# Nanobody design against a Pseudonocardiaceae cytidine deaminase

A glutamate on a β-strand marks this site on cytidine deaminase from Pseudonocardiaceae, lying between a short loop and a patch of hydrophobic side chains. The binder is a 113-residue nanobody, numbered sequentially along its chain. All structures and binding effects here are computed, with none measured experimentally.

Target sequence: MEILEKLRSIAVDTARNAYVPYSEFPVGAAAATSTGEIYRGCNIENASFGMTLCAEASLIGSLVSNGGEGIEVISCRTVAGVALAPCGRCRQMIMEIAGPACLVDLGEELVRLDTLLPVAFTGRDMDIETTLKNGKWNPSNGN

Starting nanobody: DVQLQASGGGSVQAGGSLRLSCVASQNIFDFLFMGWYRQVPGSQRERVALILEKYIDIAGSVEGRFTISRDNAKNSIYLQMNNLKPEDSAVYYCRALSDGSYWGQGTQVTVSS

Computed backbone of the complex, before any changes:
Amino acid sequence: MEILEKLRSIAVDTARNAYVPYSEFPVGAAAATSTGEIYRGCNIENASFGMTLCAEASLIGSLVSNGGEGIEVISCRTVAGVALAPCGRCRQMIMEIAGPACLVDLGEELVRLDTLLPVAFTGRDMDIETTLKNGKWNPSNGN
Amino acid sequence: DVQLQASGGGSVQAGGSLRLSCVASQNIFDFLFMGWYRQVPGSQRERVALILEKYIDIAGSVEGRFTISRDNAKNSIYLQMNNLKPEDSAVYYCRALSDGSYWGQGTQVTVSS
Repeated sequence: MEILEKLRSIAVDTARNAYVPYSEFPVGAAAATSTGEIYRGCNIENASFGMTLCAEASLIGSLVSNGGEGIEVISCRTVAGVALAPCGRCRQMIMEIAGPACLVDLGEELVRLDTLLPVAFTGRDMDIETTLKNGKWNPSNGN
Repeated sequence: DVQLQASGGGSVQAGGSLRLSCVASQNIFDFLFMGWYRQVPGSQRERVALILEKYIDIAGSVEGRFTISRDNAKNSIYLQMNNLKPEDSAVYYCRALSDGSYWGQGTQVTVSS
């Protein structure tokens, strides 16, 4: 099985765990890190809709808290396997951790994150250094 | 254990061409992707090209000048670099990602004006 298809399958499986009593629209995400580890997340709704976490947000929370570094490829899927583009908020959240070269799985194609979120607000705009390293996104210098 | 062997660097005048090669010790279908990165001393490595199944990505700074290709029978990827500019001078690394991130030894590319 190709590793990209494995990533997509993990996203679908993770969507089944979503907490979505209000929308009934479960979404799962899976991502491969810069070291080849796989992290996953699903949407977690809240009665206060502004508190809802998208699948990508919960994935990032798990990745960072477990010491993962960067995201090379991310895929978001419904339980039916339909590819989803991240919403604008999630594009910004992915950009912070993964940088502009992160590949986003749109199903029929992979697209760079900076195509989906051009001229993004980053740590470079705040003159902040990051601990991210070689081959990985560094918000302070735009790479 | 994955081993990547990069070669093909050298010195060339601006406007010239070079072709880099990277040979993997295992079947390259086993990788999520392979790619080429470059690094100038004091800077972070930047991705210049990537190949993932049918998908190819080329960095905007080298778009139209660099192309990446794959030869599955030789477990190799290549970077064709045309119309080289002094700002392309760097150490170039090939990379493969799977259950780990594997890097080849760097190969120096020097472009004189």

That glutamate, target E72, initially forms salt bridges with binder R47 and R95, while binder D57 pairs with target R112. Each round makes substitutions in the best design so far and is compared with it. Substituted positions always belong to the binder.

1. F33Y in CDR1 comes with L97I and G100R in CDR3. F33 rests against target E72, L97 lies on target T35, G36 and E72, and G100 grazes target T35 and G36. Predicted affinity falls sharply. The variant cannot be placed reliably, but added bulk or altered branching may crowd the area around the salt bridges.

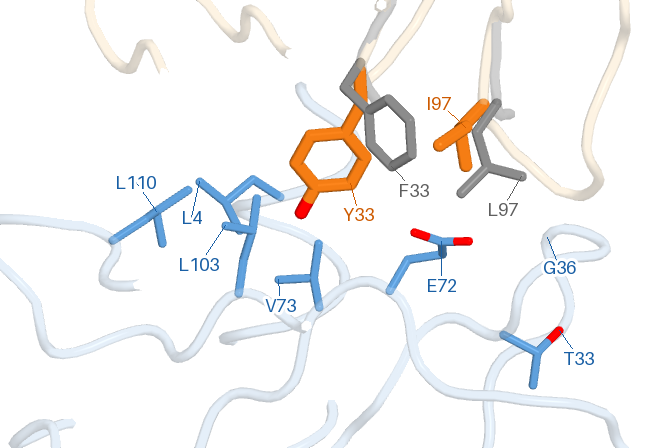
L97I and F33Y overlaid on the earlier pose near target G36, E72 and V73, with old side chains gray, new ones orange and target residues blue. Here and below, any dashes link polar atoms that lie close in one sampled model; only those that persist from model to model count as bonds in the text.

2. L32W changes a CDR1 leucine resting on target helix residues I3 and L4, and E53Y changes a CDR2 glutamate near the like-charged target E2. The pair underperforms in silico, and its binding mode is uncertain. Any relief of charge repulsion may be outweighed by fitting large rings beside the helix.

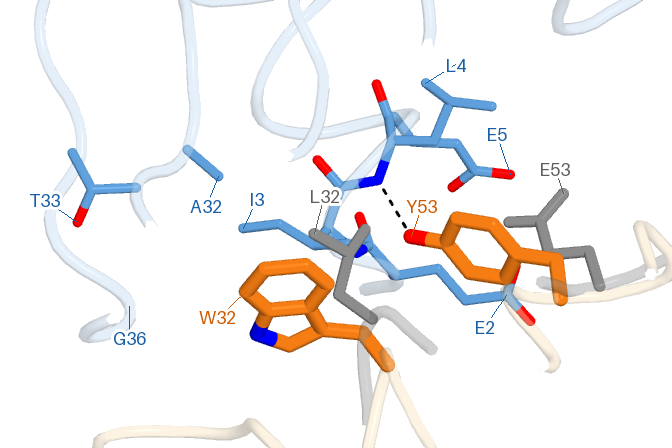
L32W and E53Y beside target E2, I3, L4 and E5.

3. Y55R is paired with L97V. Y55, in CDR2, covers target L103 and L110, while L97 meets target T35, G36 and E72. Predicted affinity drops steeply, leaving no dependable pose. Arginine plausibly suits the leucines poorly, and valine has less reach than leucine.

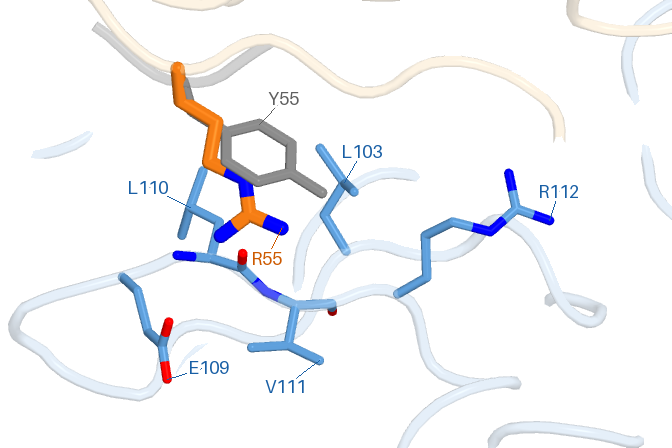
Y55R overlaid on the earlier pose near target L103, L110 and R112.

4. L50F, E53D and Y55F all fall in CDR2. L50 brushes target L103, E53 sits near target E2, and Y55 lies over target L103 and L110. This variant underperforms in silico. Its placement is unresolved, and the earlier contacts do not reveal which substitution is responsible.

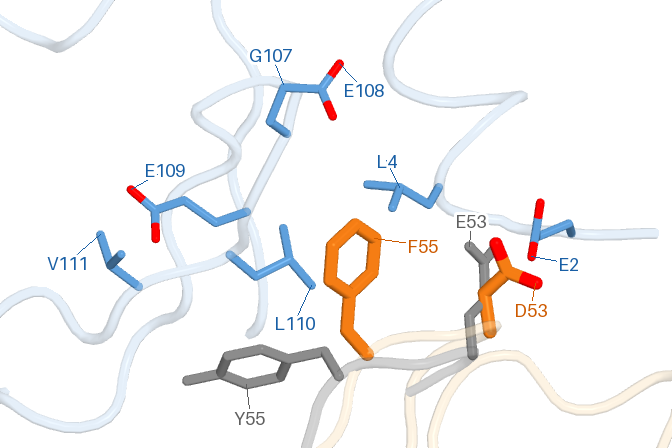
Y55F and E53D with target E2, L4 and G107 through V111.

5. Y55P replaces the ring on target L103 and L110, and D99N neutralizes a CDR3 residue in light contact with target T35 and G36. The result is a large fall in predicted affinity, with no settled pose. Proline would cover less of the leucines and could distort CDR2.

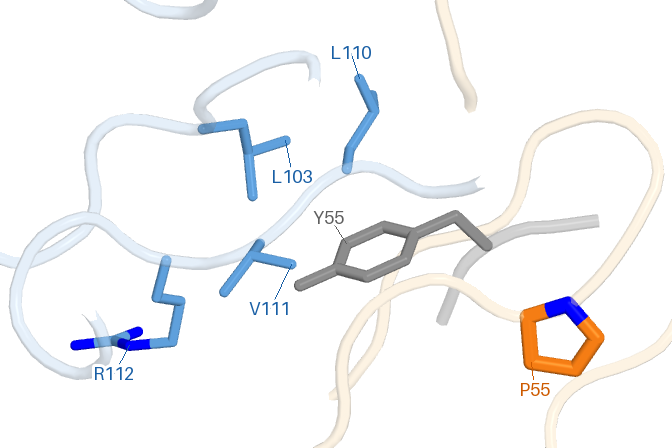
Y55P near target L103, L110 and R112.

6. L52Y, E53K and D99G are made together. L52 leans on target L110, E53 neighbors target E2, and D99 skims target T35 and G36. In silico the combination underperforms badly and cannot be positioned with confidence. Lysine should complement the acidic neighbor, but any benefit may be masked by tyrosine's bulk or glycine's flexibility.

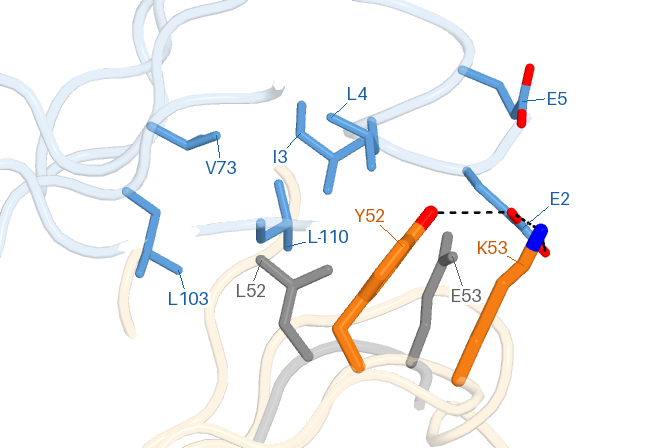
L52Y and E53K near target E2, L4, V73 and L110.

7. Y55R returns, now with D99R, replacing the ring over target L103 and L110 and the aspartate at the edge of target T35 and G36. Predicted affinity falls a long way, and the pose is uncertain. Together with round 3, this suggests that the leucines disfavor a charged partner, though Y55R is not isolated in either.

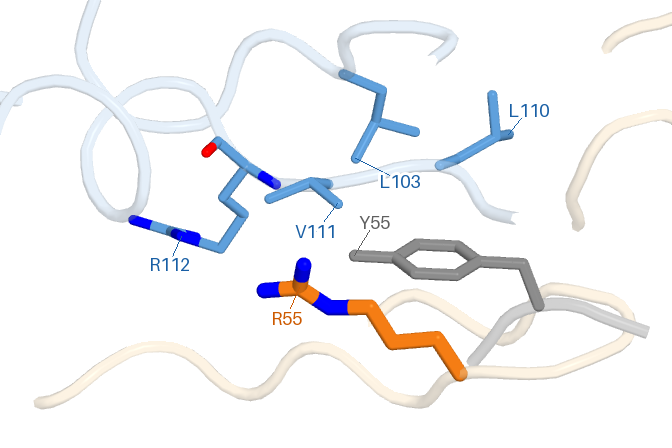
Y55R beside target L103, L110, V111 and R112.

8. L32F and L97Y exchange leucines for aromatics, one against target I3 and L4, the other against target T35, G36 and E72. The variant underperforms in silico by a wide margin. No reliable complex emerges, perhaps because rigid rings fit these surfaces less readily than leucine does.

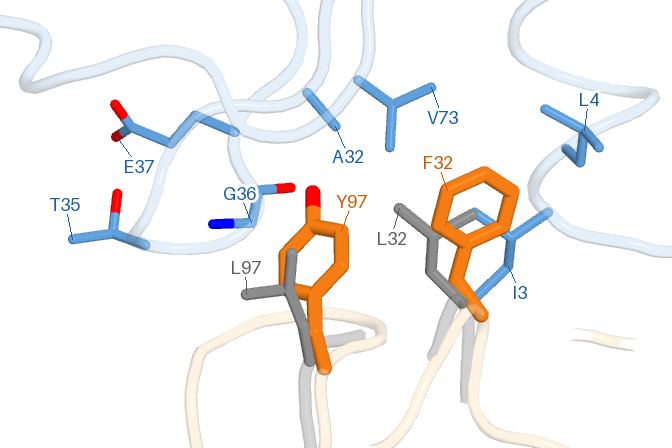
L97Y and L32F overlaid on the earlier pose near target I3, L4, T35 and G36.

9. K54D reverses a CDR2 charge that has no lasting target contact, and S101L enlarges a CDR3 serine just reaching target S34 and T35. Predicted affinity falls heavily, without a trustworthy pose. Leucine may be too bulky and nonpolar for that polar loop, although the effects cannot be separated.

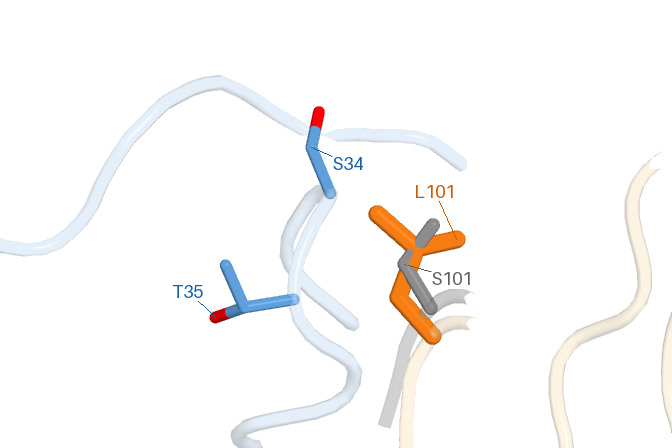
S101L overlaid on the earlier pose beside target S34 and T35.

10. F29S alters a CDR1 residue with no consistent target contact, and S98G trims a CDR3 residue that grazes target I3 and G36. Predicted affinity rises, and both substitutions are carried forward. S29 still lacks a stable contact and G98 brushes the same residues, so the contacts leave the gain unexplained. A change in loop conformation is one possibility.

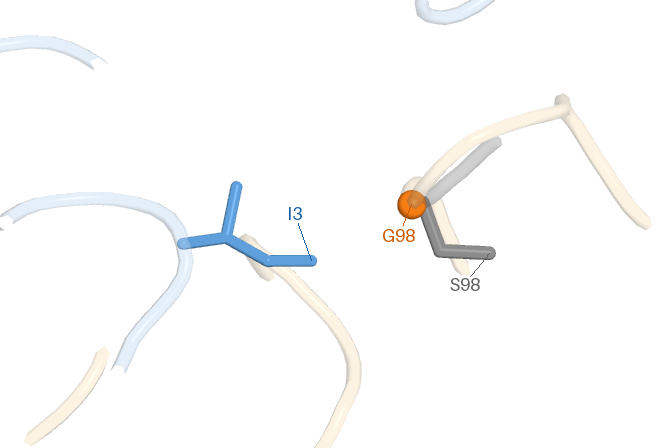
S98G next to target I3.

11. F33V, E53P and L97P are applied to the updated design, where F33 meets target E72, E53 lightly contacts target L4, and L97 lies on target G36 and E72. The variant underperforms severely in silico, and its pose is undetermined. Smaller side chains could leave target E72 poorly covered, while prolines may bend the loops unfavorably.

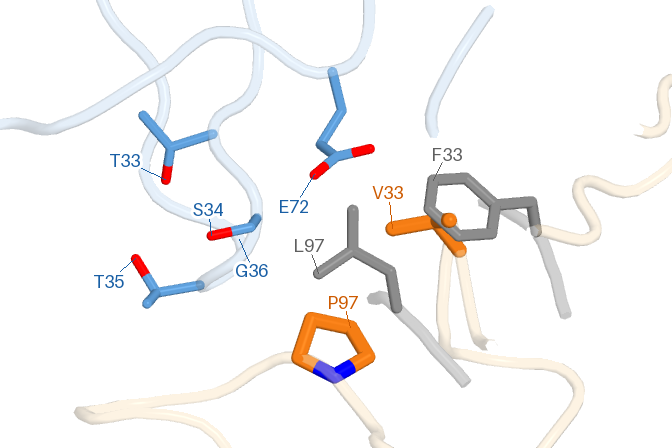
L97P and F33V near target T35, G36 and E72.

12. L97V shortens the side chain on target G36 and E72, and G100A adds a methyl group beside target T35 and G36. Even these small changes bring a steep fall in predicted affinity and no credible placement. CDR3 may need leucine's exact shape, glycine's backbone freedom, or both.

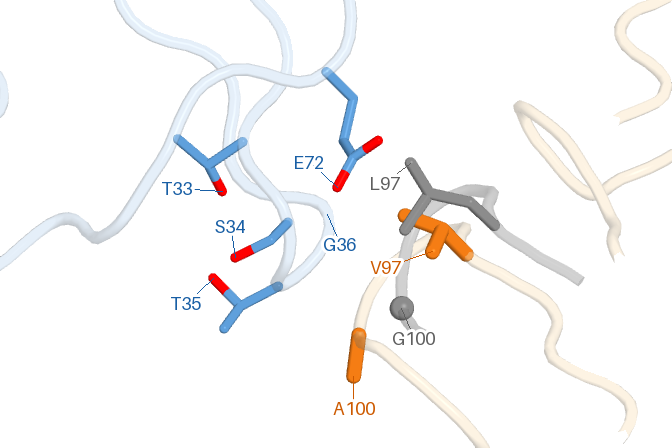
L97V and G100A beside target T33 through G36 and E72.

13. D30H and L32D both change CDR1. D30 skims target I3, and L32 now rests on target I3, L4 and V73. The pair outperforms in silico and joins the best design so far. The pose shifts, with H30 brushing target M1 and E2, and D32 contacting target E2 and I3 while hydrogen-bonding to the backbone of target I3 and L4. Binder F33 and L52 gain contact with target V73 and binder E53 settles against target L4, but binder Y55 leaves target L103. Aspartate may cap the helix by accepting hydrogen bonds from its free backbone NH groups, which the rings tried at position 32 cannot do. Its effect is not separated from that of D30H.

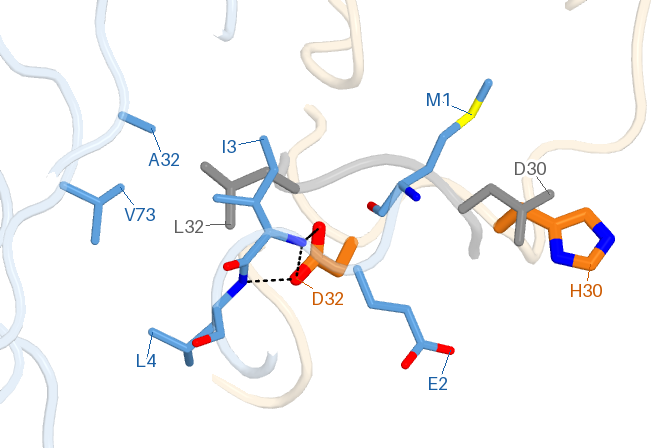
L32D and D30H beside target M1, E2, I3 and L4.

14. F33I is combined with Y55W. F33 sits against target E72 and V73, while Y55 now lies along target E108, E109 and L110 and hydrogen-bonds to the backbone of target G107. Predicted affinity falls markedly, and no pose is well supported. Isoleucine may cover less surface than phenylalanine, and tryptophan may be too large for its slot.

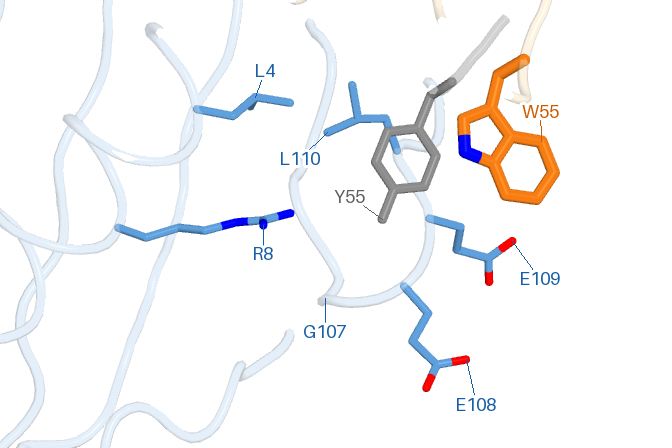
Y55W near target G107, E108, E109 and L110.

15. I28S in CDR1 accompanies K54D and Y55F. Neither I28 nor K54 holds a persistent contact, whereas Y55 bonds to the backbone of target G107 and lies along target E108 through L110. Predicted affinity rises, and all three are kept. S28 and D54 still make no regular contact, but F55 covers target L103 and L110. Binder H30 and D32 gain backbone-to-backbone hydrogen bonds with target M1, which binder D99 also contacts. Losing the hydroxyl may favor the ring's return to the leucines. However, Y55F and K54D each appeared in a variant that underperformed (rounds 4 and 9), so accompanying substitutions or the shifted pose probably matter.

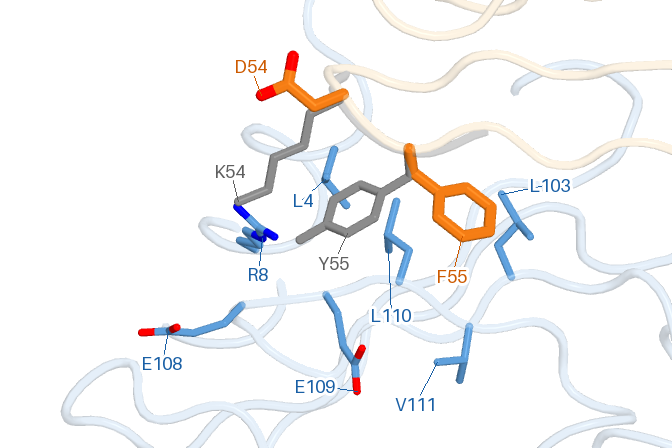
Y55F and K54D near target L103, E108, E109 and L110.

The best design overall comes from round 15 and carries I28S, F29S, D30H, L32D, K54D, Y55F and S98G. It far outperforms the starting nanobody in silico, and its interface is predicted with confidence.

Final nanobody: DVQLQASGGGSVQAGGSLRLSCVASQNSSHFDFMGWYRQVPGSQRERVALILEDFIDIAGSVEGRFTISRDNAKNSIYLQMNNLKPEDSAVYYCRALGDGSYWGQGTQVTVSS

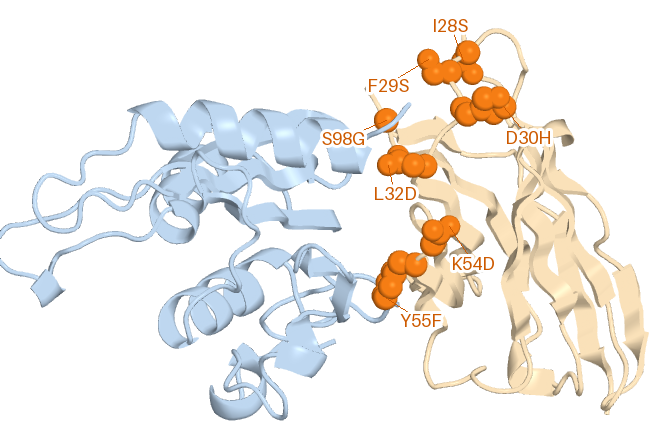
The final complex, with the target pale blue, the binder pale orange and side chains that differ from the start as orange spheres.

## What the predictions favor

Around target E72, the predictions favor arginines at binder 47 and 95 for salt bridges, with binder F33 and L97 alongside. Every variant replacing F33 or L97 underperforms, even with conservative replacements, though always in the company of other substitutions. The arginines and the binder D57 salt bridge to target R112 persist but are never varied.

At the target's N-terminus, the preference is for backbone hydrogen bonding, supplied by binder H30 and D32 despite the nearby charge of target E2. Target V73, L103 and L110 suit moderately sized hydrophobic partners, here binder L50, L52 and F55. Beside the target's S34–G36 loop, the best design keeps small residues at binder 100 and 101, with S101 bonding to the backbone of target S34.

Since no substitution is tested alone, the cautions are inferences. The predictions argue against aromatics at binder 32, arginine, proline or tryptophan at 55, added bulk at 50, 52, 100 or 101, and any reshaping of 33 and 97.